Mutations in a minibinder for a Streptomyces heme-binding protein

The target is a heme-binding protein from Streptomyces: MSTTSATAPLTTADAEALVAAAGRAAEAAGVTVSVTVLDAGGHPLTFRRDDRAVLISGETSTRKAYTALQLNAPTADLVDAVQPGAPFHTLPTALDRPLLFIAGGVPVRRDGRLIGAIGVGGGAPEQDHDFATAAVEALV

The starting binder, and first working design, is: PESAADRARVRRLRRLLQRAVRILEEGGEDASGFDLEAMDLEQLREALRALIARWIERRRRER

Modelled complex:
Amino acid sequence: MSTTSATAPLTTADAEALVAAAGRAAEAAGVTVSVTVLDAGGHPLTFRRDDRAVLISGETSTRKAYTALQLNAPTADLVDAVQPGAPFHTLPTALDRPLLFIAGGVPVRRDGRLIGAIGVGGGAPEQDHDFATAAVEALV
Amino acid sequence: PESAADRARVRRLRRLLQRAVRILEEGGEDASGFDLEAMDLEQLREALRALIARWIERRRRER
Repeated sequence: MSTTSATAPLTTADAEALVAAAGRAAEAAGVTVSVTVLDAGGHPLTFRRDDRAVLISGETSTRKAYTALQLNAPTADLVDAVQPGAPFHTLPTALDRPLLFIAGGVPVRRDGRLIGAIGVGGGAPEQDHDFATAAVEALV
Repeated sequence: PESAADRARVRRLRRLLQRAVRILEEGGEDASGFDLEAMDLEQLREALRALIARWIERRRRER
């Protein structure tokens, strides 16, 4: 059997496919967005901002992707983890770069392994999550 | 030796994890298996992810 590699890393082609799929989902909903794709090391592979997306959506899309990557979980699942009294209340400022606990960040996995993350900003948080989820589900 | 910024990052993450473990254990949740004082930055990040995963999984079961 092959022994060359267990899990392929996220490529530029993968990242472009993710951005395109998130953009299609947003367009179908009539929502303008920014989309960021990070590799497993947190380095940007692809960024796309719709011409009319609000400018802050670029930064928020990147922060959501970074947060999902660092915590290996969709940001939608993390909102309650940082509330007052929750175990991780101080987490938003505990790492080198600020984290953003708003839905729209989703890990990218291949064969169960974390290979990157996608972040979507510009719509309602639930919509941004749905667009990011559609993208990762479309990735082979 | 490591920079002051590097040491501060390690201390900050360790303190967060110590607090999270304390809160989880006080609530009766399993937060065992981490020797936080002996961990470097990457080990502390992995511990964070593991605790987050346990927390998320418990919440999903309770729904």

All structures and binding outcomes here are computed rather than measured.

1. How is binding affected by the binder mutation R9E? Result: Positively, in the prediction. Binder R9 forms a salt bridge with target D96, whereas E9 rests against target L95 and D96, bringing like charges together. Binder R12 gains hydrogen bonds to the target backbone at T93 and L95, which may outweigh that repulsion. R9E joins the working design.

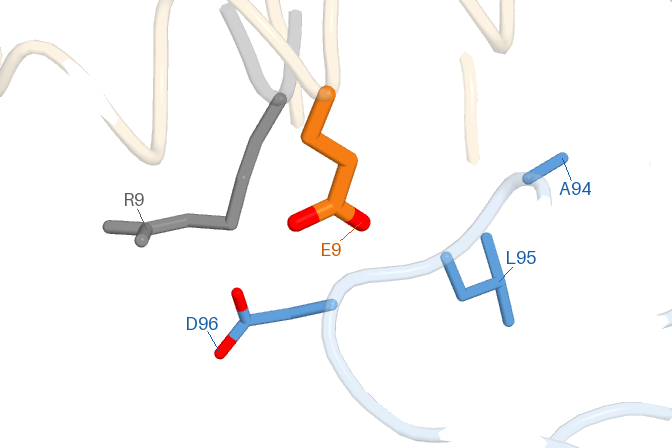
R9E is shown with the old side chain in gray, the new one in orange, and target A94, L95 and D96 in blue. Only one of the repeated predictions is pictured each time, with dashes for its possible hydrogen bonds; some don't hold up in repeat predictions, and the text doesn't count them.

2. What is the binding consequence of R19M with L24A? Result: Greatly reduced predicted binding. Binder R19 only grazes the target loop from A86 to H89, while M19 lies against target T90, L91 and A94. Shortening binder L24 removes its contact with target P87, and the pose shifts, taking binder E9 toward target Y66 and Q70. Either mutation could be responsible, and neither is kept.

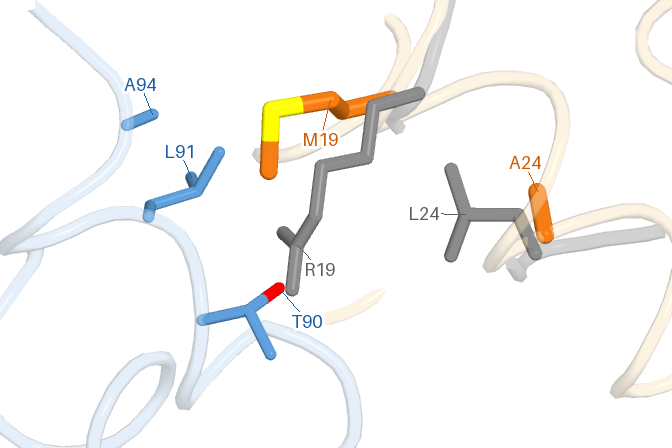
R19M and L24A are shown near target T90, L91 and A94, with the old binder laid onto the new pose.

3. Does R19A with L48F weaken binding? Result: Yes, it is predicted to do so sharply. Binder A19 makes no lasting contact, while F48 meets the same target residues as L48 does: L71, F88 and L91. The pose shifts, perhaps because the ring is too bulky for this hydrophobic patch, though R19A may also contribute. The working design is unchanged.

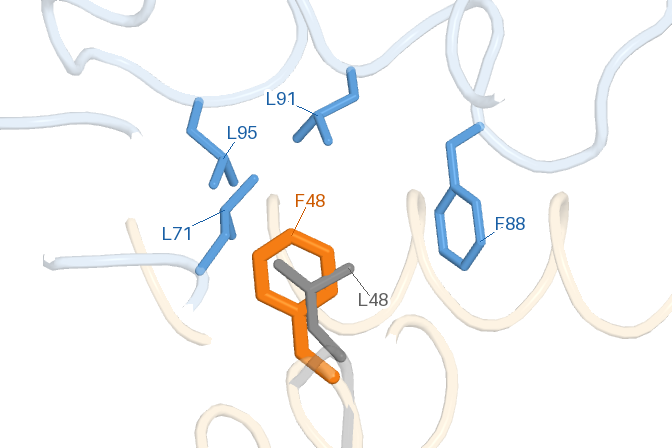
L48F is shown with target L71, F88, L91 and L95.

4. Does the D6E variant gain or lose affinity compared with the working design? Result: Neither; predicted affinity is about the same. Neither acidic side chain at binder position 6 holds a contact with the target, so the extra length probably matters little. D6 stays.

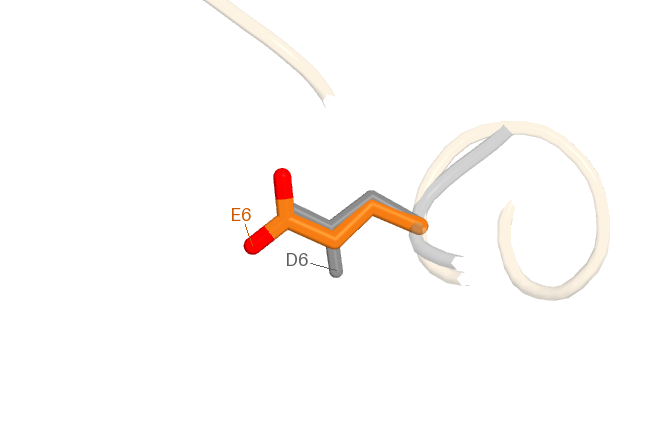
D6E is shown with no target residue close enough to be drawn.

5. How is binding affected by I23T with I52L? Result: Positively, as modelled. Binder T23 keeps the contact that I23 makes with target P87. Binder L52 touches target L78 and F88, as I52 does, and also reaches L71, suggesting that leucine's shape suits this hydrophobic patch. Elsewhere, binder E9 leaves target D96 for a salt bridge with R97, although binder R45 comes close to that same positive residue. The credit cannot be divided, and both mutations are carried forward.

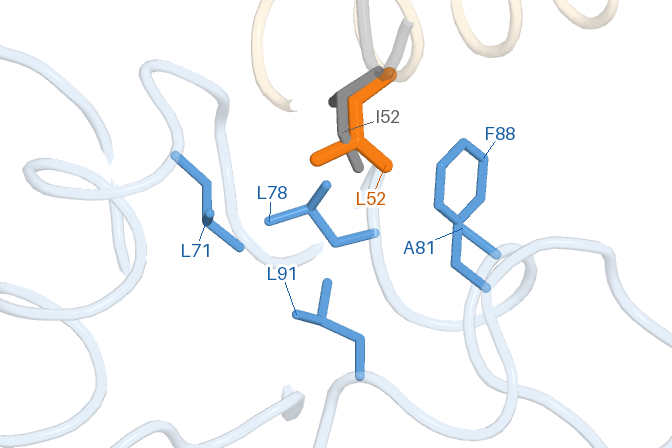
I52L is shown with target L71, L78, A81, F88 and L91.

6. What is the binding consequence of L51I with R60Q? Result: Reduced predicted binding. Binder position 51 touches target F88 with either side chain, but neutral Q60 only brushes target D77, where R60 forms a salt bridge. Binder E9 also loses its bridge to target R97, and binder A20 and L24 lose contact with target P87. The missing charge is a plausible cause, though it is not tested alone. Both mutations are dropped.

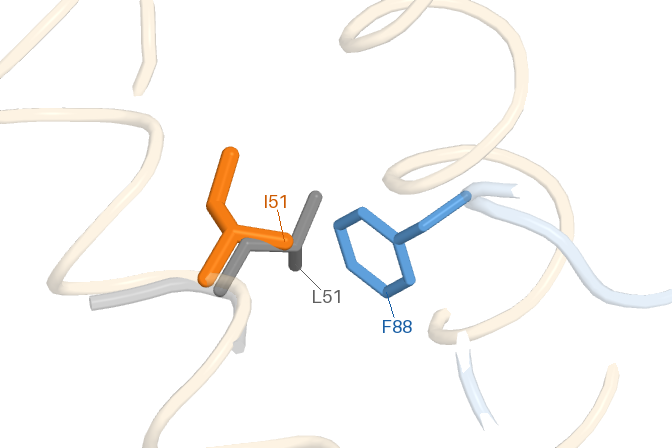
L51I is shown beside target F88.

7. Does L48I weaken binding? Result: Yes, the prediction is that it does. Binder L48 spans target L71, F88 and L91, whereas I48 reaches only L91. Isoleucine is similarly hydrophobic but branches nearer the backbone, so the loss probably reflects shape. L48 stays.

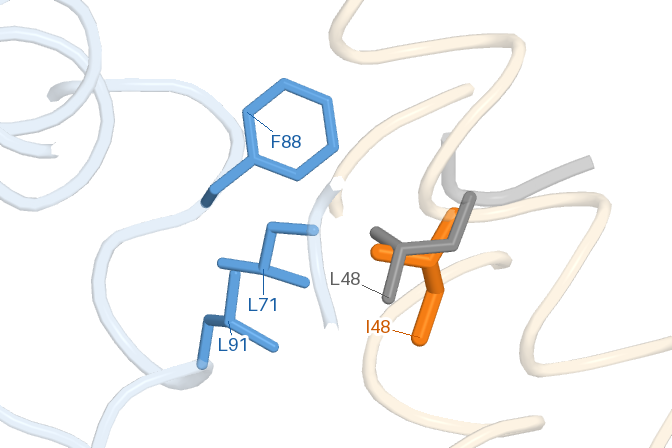
L48I is shown with target L71, F88 and L91.

8. Does the variant with L13Y and W55K gain or lose affinity? Result: It is predicted to lose a great deal. Binder Y13 keeps the contact of L13 with target L95. The broad ring of binder W55 covers target D80, A81, P87 and F88, of which K55 retains only P87. Losing that cover is a likely cause, although L13Y may share the blame. Neither is kept.

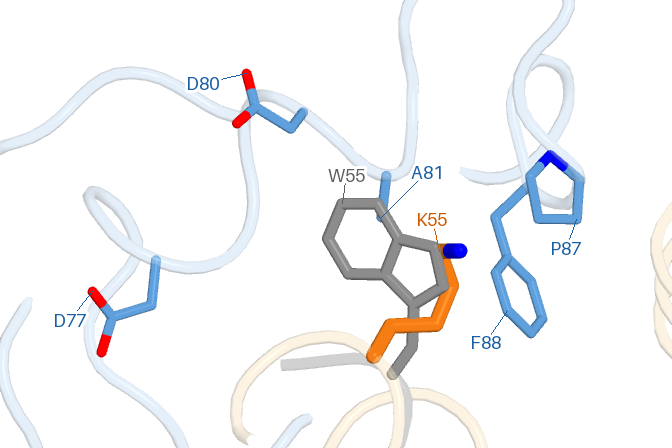
W55K is shown with target D77, D80, A81, P87 and F88.

9. How is binding affected by L52M with W55F? Result: Very negatively, by computation. Binder M52 keeps target L78 and F88 but trades L71 for A81, while binder F55 meets the same residues as W55 with a smaller ring. The salt bridge from binder E9 to target R97 also goes. A poorer hydrophobic fit may contribute, but the contacts do not fully explain so large a drop. The working design stands.

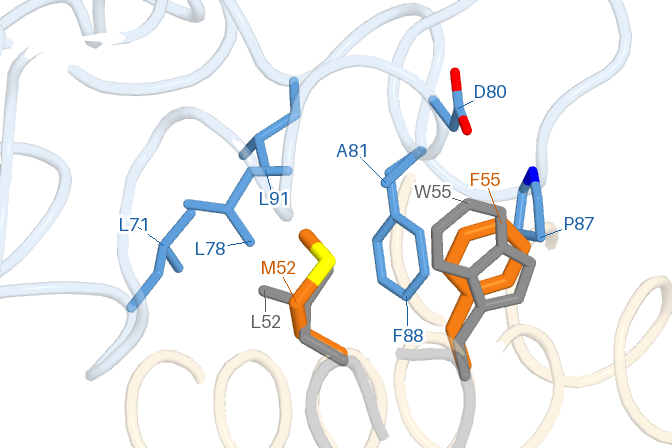
L52M and W55F are shown with target L71, L78, A81, P87 and F88.

10. What is the binding consequence of L51G with L52N? Result: Greatly reduced predicted binding. In the working design, both leucines touch target F88, and L52 also meets target L71 and L78. The variant cannot be placed reliably on the target, so its contacts are unknown. Glycine removes a side chain and can loosen a helix, and asparagine is polar, so together they may dismantle the hydrophobic face. Both are discarded.

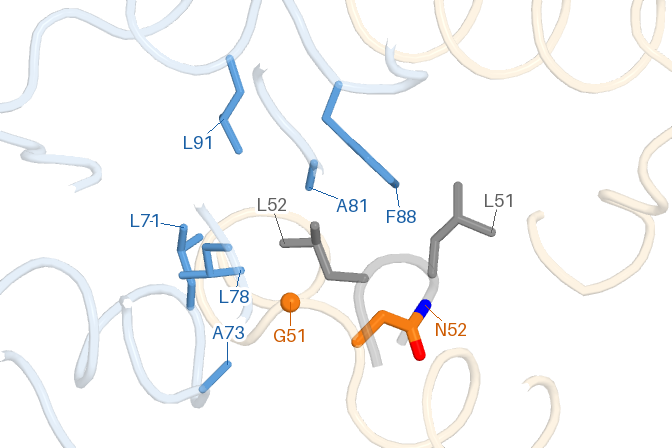
L51G and L52N are shown near target L71, L78 and F88, with the variant laid onto the earlier design's pose.

11. Does E9D weaken binding? Result: Yes, weaker binding is expected. Binder D9 still touches target L95, but a hydrogen bond to the backbone of target D96 replaces the salt bridge with R97. The charge is unchanged, so aspartate may simply be too short to make that bridge. Binder W55 also loses contact with target P87. E9 stays.

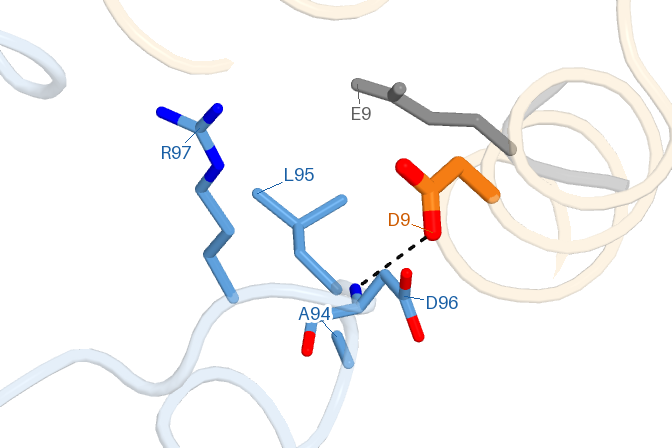
E9D is shown with target A94, L95, D96 and R97.

12. Does the W55Y variant gain or lose affinity compared with the working design? Result: Neither; computed affinity is roughly conserved. Binder Y55 gives up target D80 but still covers A81, P87 and F88, which suggests that tyrosine supplies enough ring surface here. With no clear gain, W55 stays.

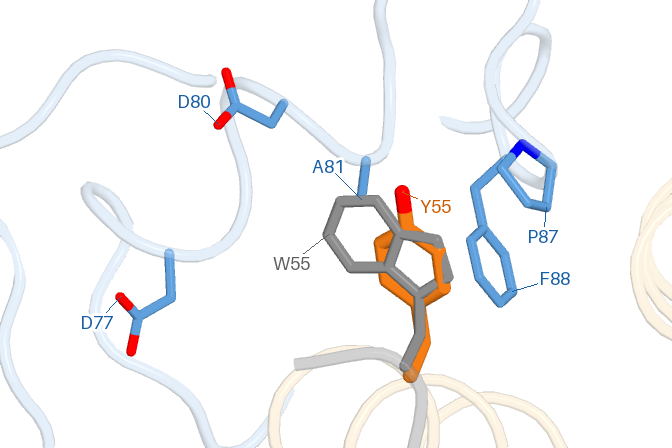
W55Y is shown with target D77, D80, A81, P87 and F88.

13. How is binding affected by R12S with R19Y? Result: Positively, according to the prediction. Binder R12 rests against target A94, while S12 hydrogen-bonds to that residue's backbone. Binder R19 only skims target H89 and T90, whereas Y19 settles against P87 and H89, whose rings are good partners for an aromatic side chain. These gains appear to outweigh binder L16 loosening from target T90 and L91. Neither mutation is tested alone, and both join the working design.

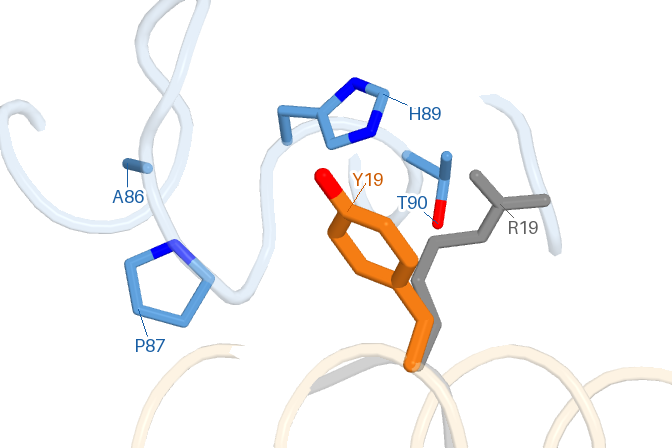
R19Y is shown with target A86, P87, H89 and T90.

14. What is the binding consequence of R49W? Result: Reduced binding, as modelled. Binder W49 keeps a hydrogen bond to the backbone of target Q70 but loses the contact that R49 makes with target L71. Flexible arginine may manage both where a rigid ring cannot. R49 stays.

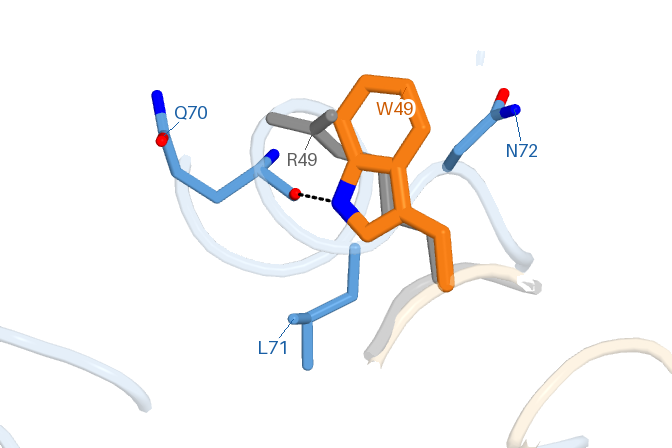
R49W is shown with target Q70, L71 and N72.

15. Does L16V weaken binding? Result: No, predicted binding looks about the same. Binder L16 now makes only glancing contacts, and V16 sits against target L91, while binder Y19 trades target H89 for T90. These small rearrangements seem to balance out, and L16 stays.

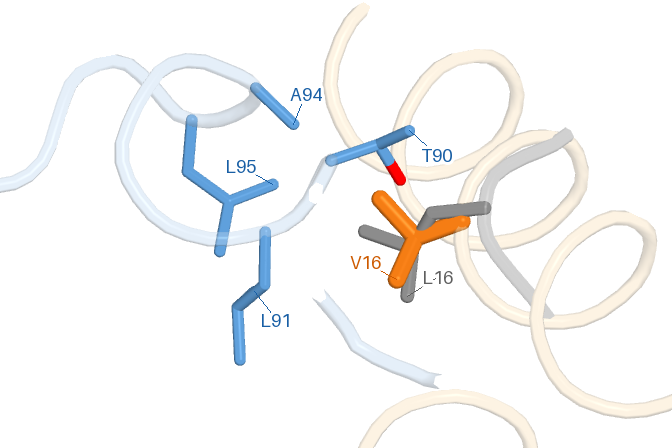
L16V is shown with target T90, L91, A94 and L95.

16. Does the R59K variant gain or lose affinity? Result: Neither; expected affinity is essentially conserved. Binder position 59 keeps its positive charge and has no lasting target contact either way. Binder L16 regains contact with target L91, without evident benefit. R59 stays.

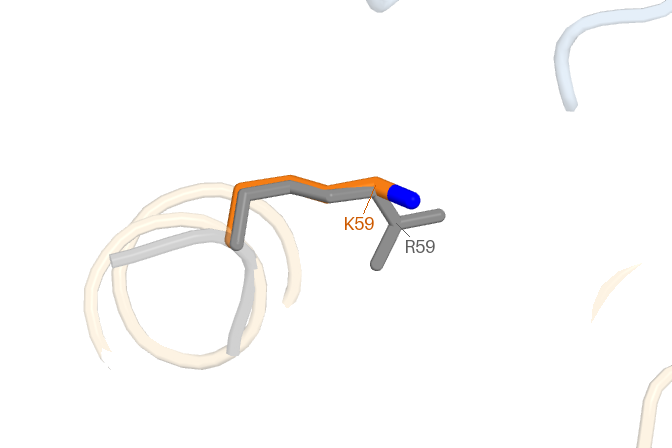
R59K is shown with no target residue near enough to be drawn.

The best design overall carries R9E, R12S, R19Y, I23T and I52L. It has a confidently modelled interface and is predicted to bind far better than the start.

Its sequence is: PESAADRAEVRSLRRLLQYAVRTLEEGGEDASGFDLEAMDLEQLREALRALLARWIERRRRER

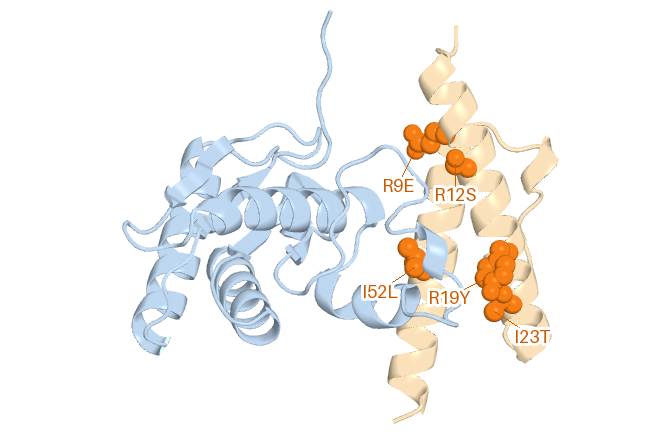
The whole final complex is shown with the target in pale blue, the binder in pale orange, and side chains that differ from the start as orange spheres.

The predictions favor a binder whose second helix fits closely over target L71, L78, F88 and L91. That means leucine at binder positions 48, 51 and 52, with tryptophan or tyrosine at 55 covering target A81 and F88. At the edges, they favor keeping binder R49 against target Q70 and L71, and binder R60 paired with target D77.

On the first helix, the favored design surrounds target P87 with binder Y19, A20, T23 and L24. Binder S12 bonds to the backbone of target A94, binder L13 meets target L95, and glutamate at binder position 9 reaches target R97. Support for S12, Y19, T23 and L52 comes only from paired mutations.

The predictions argue against isoleucine at binder position 48, aspartate at 9 and tryptophan at 49. The largest predicted losses all come from pairs that shrink, reshape or add polarity to a hydrophobic contact, at binder positions 24, 48, 51, 52 or 55. Conservative swaps outside the interface, at 6 and 59, offer no clear predicted gain.